Designing a nanobody against an HPt domain-containing protein

The target is an HPt domain-containing protein from Nonlabens, and the sequence used may be just one domain of it. The modelled site lies almost entirely on helices.

Target sequence: MSLTVLPLIDLRESFDNDKDILGSILDIFMVEVPEDCLLLRQSIESGDYTTAGMQAHKVKSSYRTLGITEMAIILQEIEDRAKNKNNMQDIPNLLAQFNENYEQINAQVLYTKEHL

Starting nanobody: EVQLVESGGGLVQPGGSLRLSCAASGRTIRNMNMAWYRQAPGKGRELVAGIYFNGKTNYADSVKGRFTISRDNAKNTLYLQMNSLRPEDTAVYYCAALSHPFALLDTADEDDYEYWGQGTLVTVSS

This is the structural model for those sequences.
Amino acid sequence: MSLTVLPLIDLRESFDNDKDILGSILDIFMVEVPEDCLLLRQSIESGDYTTAGMQAHKVKSSYRTLGITEMAIILQEIEDRAKNKNNMQDIPNLLAQFNENYEQINAQVLYTKEHL
Amino acid sequence: EVQLVESGGGLVQPGGSLRLSCAASGRTIRNMNMAWYRQAPGKGRELVAGIYFNGKTNYADSVKGRFTISRDNAKNTLYLQMNSLRPEDTAVYYCAALSHPFALLDTADEDDYEYWGQGTLVTVSS
């Protein structure tokens, strides 16, 4: 399976396609999003759905900014259930779906930084 | 876990100047995009100025050329220099921070800001 470059449409427009700035954003993504995801997993496991909802929103915004819609959609479903206290029994399966693509998406982000 | 505290508001005559400060504690702001919002009586909050973690700035059209946003990461502090103040600048000014540096200031909504200060009142009146 070959990796593809993320288009980064919104970021390129906002930063005038400045590749040094874009590279810095991707570097920070690769450091910060794993930390945010760890807290998301821990909050779900401990039943802290207030924290889980906040963390799902934060991670969703990170993926949406990079245009990684499939991950953002899963996180939106986690966020909605956690914040509204509705259908929360679905959250572990949604988290499993998120985790299924996590490493491949991280590799794609690194590949994108290398081909800016 | 980030706390933001604004200061520097007050009463000033039209044409005057004020400098607002926003002291952050709990975590460094160096990887955060930060902004000043304002809320006039009876109105919603509006973006005044934003600054990205890399120093790039964004201003509302109504304040361009009059206001300057800046940050000092070593002091963990955000600033807003407001010059040539007008009565329509009267508002409560809020410091806000995104905890994820990837959200874009010009498309972020209020829910994307994880941390907010309590606000400081600026009154521009004769």

Residues are numbered sequentially along each chain, without an antibody scheme. Every structure and every shift in binding described here comes from computation, and none has been checked by experiment. Each round alters the incumbent, the best design so far, beginning with a nanobody that cannot be reliably placed on the target.

Round 1 tries Y52S/E114Y, which ranks worse. It removes an aromatic ring from CDR2 and puts one in place of an acid in CDR3. Neither design has a dependable pose, so contacts offer no explanation.

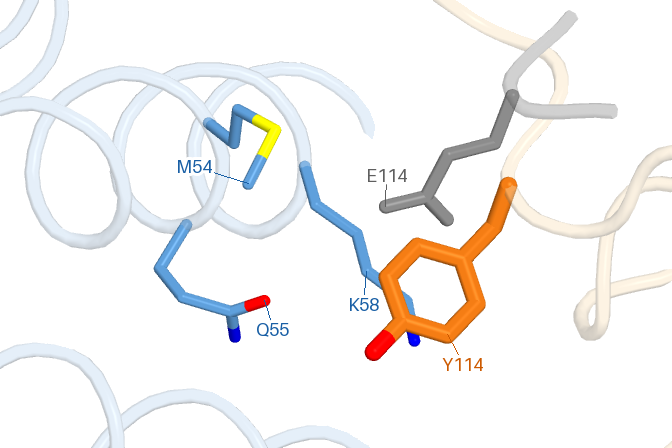
E114Y near target Met54, Gln55 and Lys58, with the old side chain gray, the new one orange and target residues blue. Here and below, any dashes link polar atoms that lie close in one sampled model; the discussion ignores those that don't recur across predictions.

In round 2, M32F/H100D is computed to be unfavorable. With a ring added to CDR1 and an acid to CDR3, the nanobody's placement stays uncertain, as does the cause.

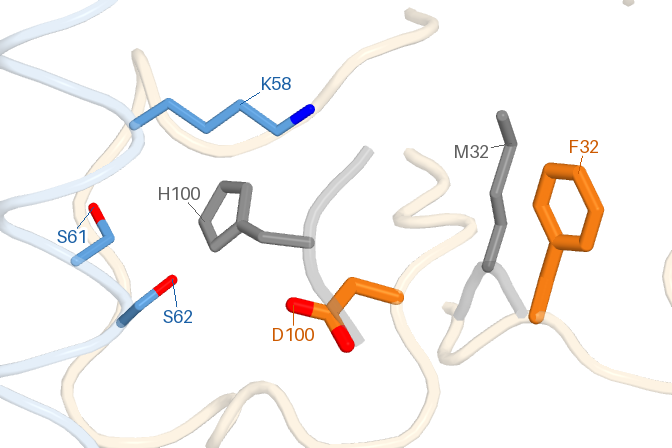
H100D and M32F, with target Lys58, Ser61 and Ser62.

With N54Y/K56L in round 3, predicted affinity falls. CDR2 becomes more hydrophobic and loses a positive charge, but no clear binding mode emerges. The starting design remains the incumbent.

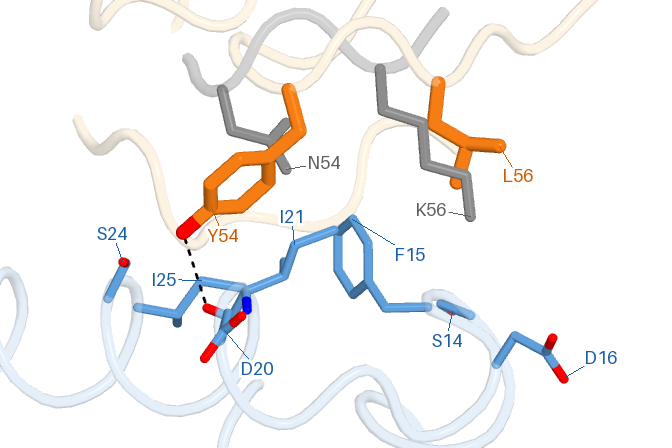
N54Y and K56L, with target residues including Phe15, Asp16 and Ile21.

Round 4 brings F102L/A103V/D109E, and the design ranks far better. A credible pose now appears. Binder Leu102 rests against target Ile25, Ile28, Phe29 and Ser62, and its backbone hydrogen-bonds to target Thr65. Binder Glu109 lies against target His57 and forms salt bridges with Lys60 and Arg64, while binder Val103 only grazes the surface.

Leucine plausibly fits this hydrophobic patch better than a rigid ring, and glutamate may reach the basic pair more easily than the shorter aspartate. Their contributions cannot be separated, and all three substitutions are carried forward.

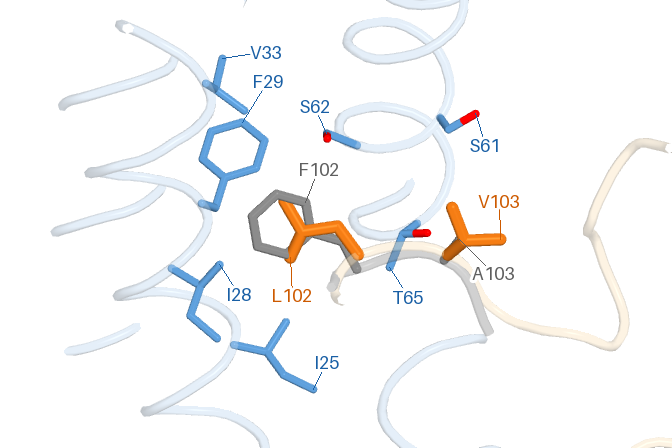
F102L and A103V, with target residues including Ile28, Phe29 and Thr65.

Round 5, L102F/L104T/D106E, makes predicted binding much weaker. The pose becomes unreliable. In the incumbent, Leu104 contacts target Asp10, Leu11 and Thr65, whereas Asp106 hardly reaches target Ser14. Disturbing both packed leucines is therefore the likelier cause.

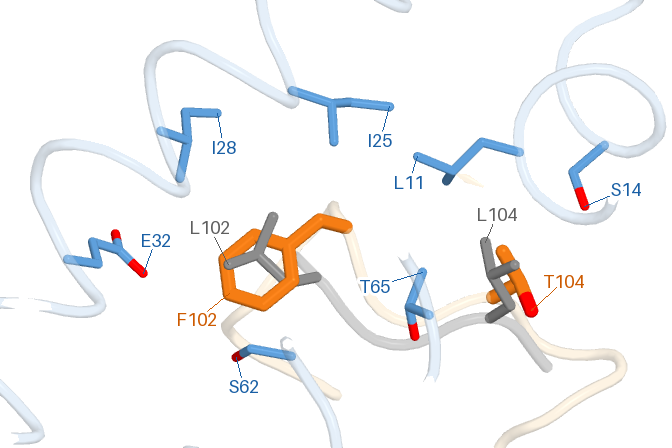
L102F and L104T, with target residues including Leu11, Ile28 and Thr65.

L104N/T107L/D111Y ranks far worse in round 6. The variant has no trustworthy placement. It makes binder position 104 polar and removes binder Asp111, which sat against target His57 and paired with target Lys83. Either change could matter more than replacing binder Thr107, which merely brushed target Asp10.

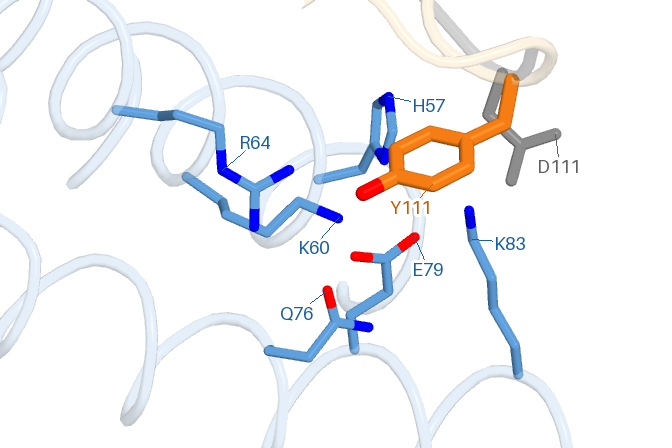
D111Y, laid onto the earlier design's pose, with target residues including His57, Glu79 and Lys83.

Round 7 introduces N58H/H100D, and predicted affinity rises. Binder position 58 makes no lasting contact before or after. Binder His100 had packed against target Lys58 and hydrogen-bonded to its backbone, while the new Asp100 sits near the like charge of target Glu32. These contacts do not explain the gain, but both substitutions enter the incumbent.

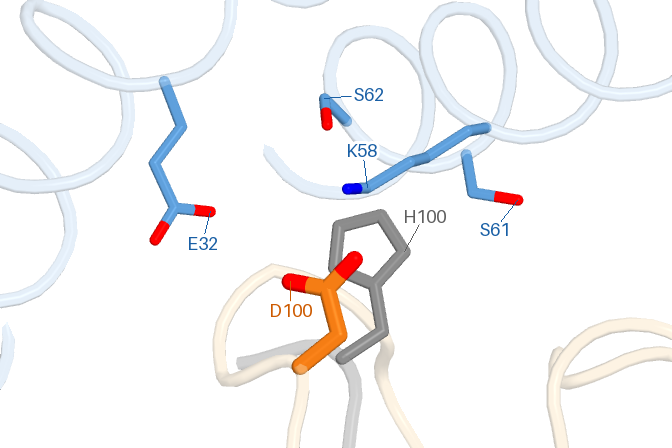
H100D, with target Glu32, Lys58, Ser61 and Ser62.

In round 8, Y52R/L104D/D106S is computed to be strongly unfavorable. No convincing pose remains. Charges replace binder Tyr52, which leaned on target Phe15, and binder Leu104. An aspartate at 104 would face target Asp10 and Leu11, probably a poor match for both.

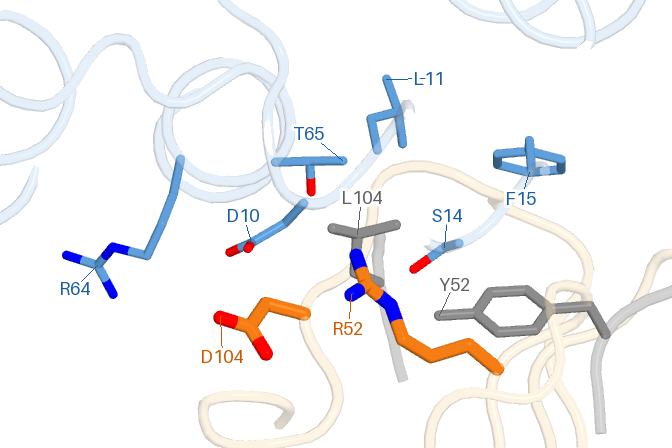
L104D and Y52R, with target residues including Asp10, Leu11 and Phe15.

Round 9 tests Y52N/L104F, which ranks much worse. The pose survives, with binder Phe104 keeping the leucine's partners and adding target Ser14. Binder Asn52 gives up the tyrosine's packing on target Phe15, and binder Leu102 loses target Ser62. New contacts from binder Asn54 and Thr107 apparently do not compensate. The bulkier ring may shift CDR3, though either substitution could be responsible.

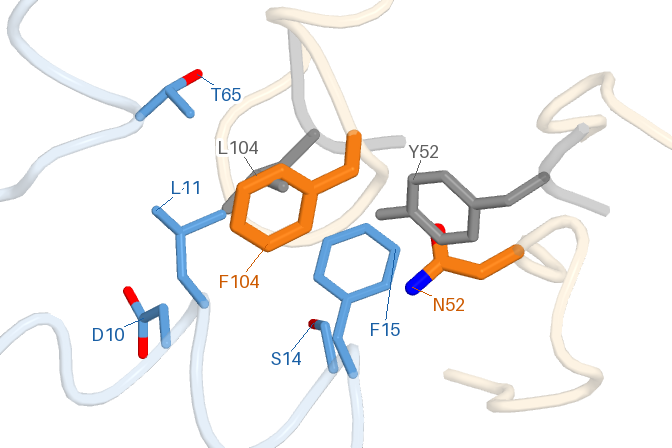
L104F and Y52N, with target residues including Leu11, Ser14 and Phe15.

With Y52N/T107Y in round 10, predicted binding is stronger. Binder Asn52 hydrogen-bonds to the backbone of target Ser14. Where threonine only skimmed target Arg64, binder Tyr107 packs against both Arg64 and Asp10 and hydrogen-bonds to the latter. The backbone of binder Leu104 gains a hydrogen bond to target Thr65, while binder Asp112 loses one to target Ser61.

Both substitutions are kept. Since Y52N is shared with round 9, the comparison suggests that Phe104 was costly there, that Tyr107 helps here, or both.

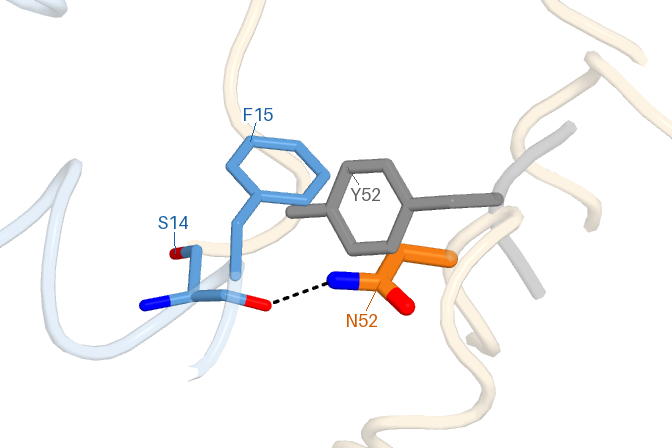
Y52N, with target Ser14 and Phe15.

Round 11, R30S/N33Q, leaves the ranking essentially unchanged. Neither CDR1 position consistently touches the target in either design, which fits the result. The incumbent stands.

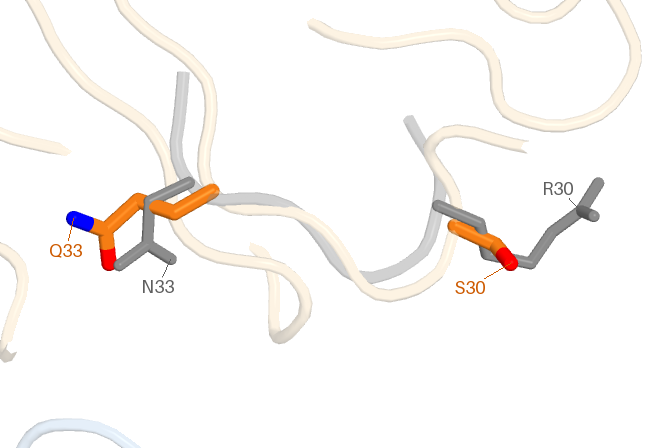
R30S and N33Q, with no target residue close enough to draw.

In round 12, D100I/L102K/Y107F makes predicted affinity fall sharply. The nanobody can no longer be placed with confidence. Lys102 is the main suspect, since it would bring a charge against target Ile28 and Phe29, although the other substitutions may contribute.

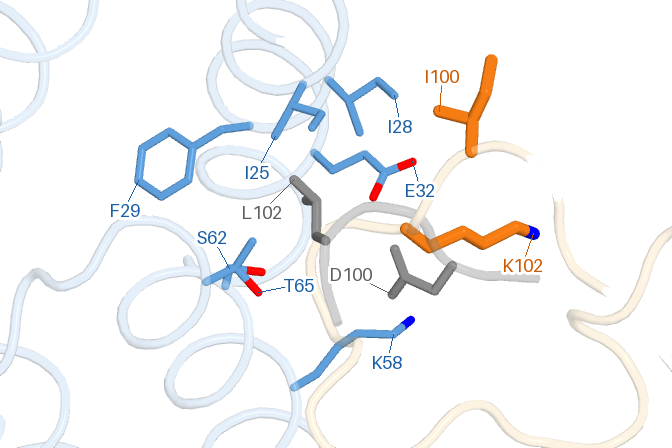
L102K and D100I, with target residues including Ile28, Phe29 and Glu32.

K56H/L102W, in round 13, ranks far worse. Binder Trp102 contacts target Ile21, Ile25 and Ile28, giving up Phe29 and Ser62, and both binder backbone hydrogen bonds to target Thr65 disappear. Binder Pro101 also leaves target Ile28, so the indole seems too large for the loop to seat as before.

Meanwhile, binder Lys56 had a salt bridge to target Asp16 and a hydrogen bond to the backbone of target Glu13. Histidine instead hydrogen-bonds to Asp16 and touches target Ser14, which may add to the loss.

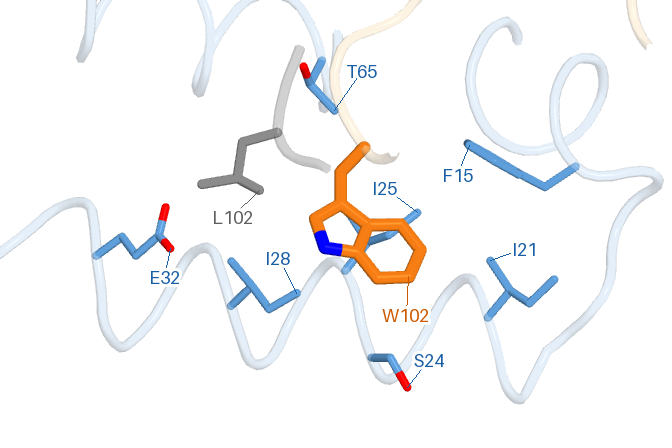
L102W, with target residues including Ile21, Ile25 and Ile28.

Round 14 makes Y107D/E109D, computed to be highly unfavorable. Binder Asp107 retains only a glancing contact with target Arg64, and binder Asp109 loses the salt bridges to target Lys60 and Arg64. The hydrogen bond from binder Leu104 to target Thr65 also goes. Negative charge alone appears insufficient here without reach and packing surface.

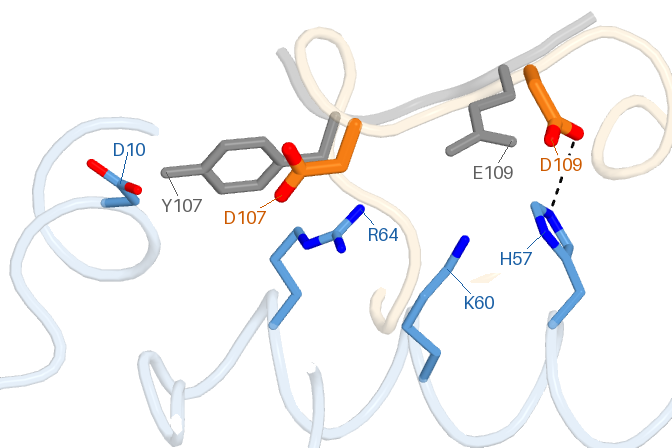
Y107D and E109D, with target Asp10, His57, Lys60 and Arg64.

In round 15, H58Y/Y107F/E114D ranks about level with the incumbent and is not adopted. Binder Phe107 still lies against target Asp10 and Arg64 without the hydroxyl's hydrogen bond, suggesting that the ring matters most. Compensation is possible, however: binder Tyr58 gains a hydrogen bond to target Ser14 and binder Asn52 reaches target Phe15, while binder Leu104 loses its bond to target Thr65. Binder position 114 stays out of steady contact.

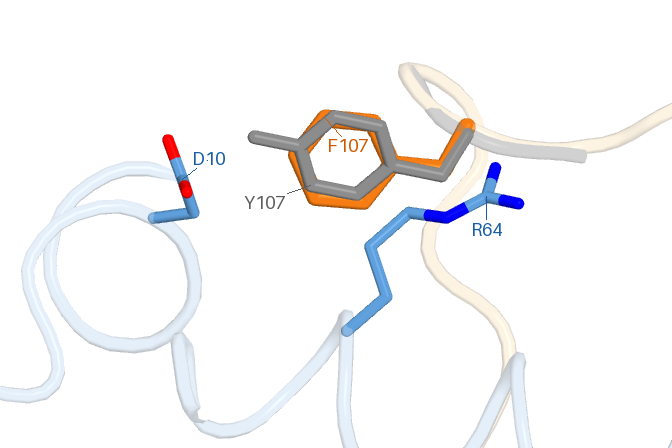
Y107F, with target Asp10 and Arg64.

Round 16 tries T28S/N33Q/D106I, and predicted affinity rises. Binder Ile106 packs against target Asp10, where aspartate had no stable partner. Binder Gln33 lightly touches target Phe15, binder Asn52 now packs on that ring, and binder Ser28 stays off the interface. Trading an acid for a nonpolar group beside a target acid is a plausible source of the gain, though it is not isolated. All three are retained.

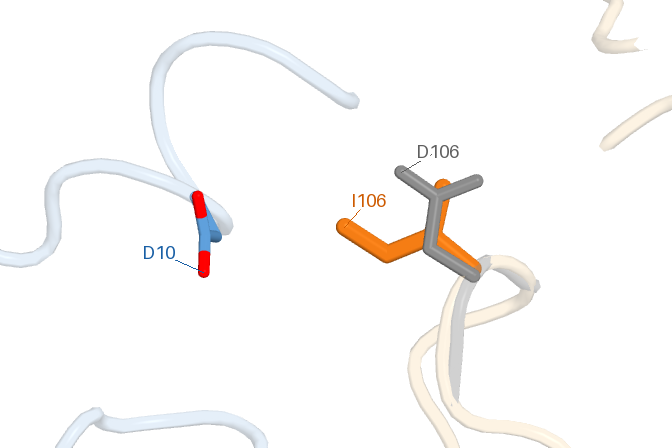
D106I, with target Asp10.

With N52R/L102F/D112N in round 17, predicted binding is far weaker. The pose is again unresolved. The substitutions disturb binder contacts with target Ser14 and Phe15, the hydrophobic patch, and target His57. Arg52 and Phe102 have each appeared in poorly ranked nanobodies before, but the blame cannot be apportioned.

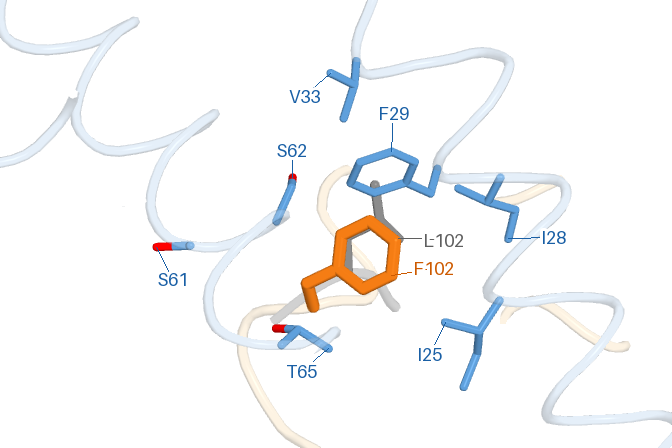
L102F, with target residues including Ile28, Phe29 and Ser62.

The best design overall comes from round 16. It carries T28S/N33Q/Y52N/N58H/H100D/F102L/A103V/D106I/T107Y/D109E, ranks far better than the start and has a confidently predicted interface.

Final sequence: EVQLVESGGGLVQPGGSLRLSCAASGRSIRNMQMAWYRQAPGKGRELVAGINFNGKTHYADSVKGRFTISRDNAKNTLYLQMNSLRPEDTAVYYCAALSDPLVLLIYAEEDDYEYWGQGTLVTVSS

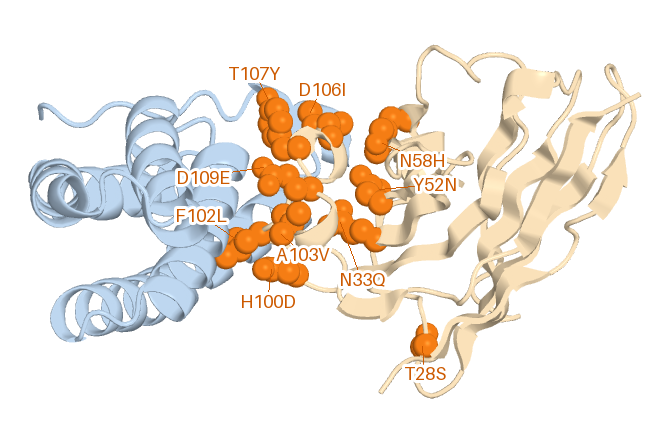
The final complex, with the target pale blue, the binder pale orange and side chains that differ from the start as orange spheres.

Against this target, the predictions favor a CDR3 with medium-sized aliphatic side chains at its center: Leu102 on target Ile28 and Phe29, and Leu104 on target Leu11, both with backbone hydrogen bonds to target Thr65. Beside them, they favor a nonpolar residue at 106 and an aromatic ring at 107, the ring covering target Asp10 and Arg64. Binder acids complete this surface, with Glu109 reaching target Lys60 and Arg64, Asp111 pairing with target Lys83, and Asp112 bonding to target His57. In CDR2, Asn52, Phe53 and Asn54 gather around target Phe15, and Lys56 supplies a positive charge for target Asp16.

The predictions disfavor aromatic or charged residues at binder position 102, polar or aromatic ones at 104, arginine at 52, and short acids at 107 and 109. Because substitutions always came in groups, each of these preferences remains an inference.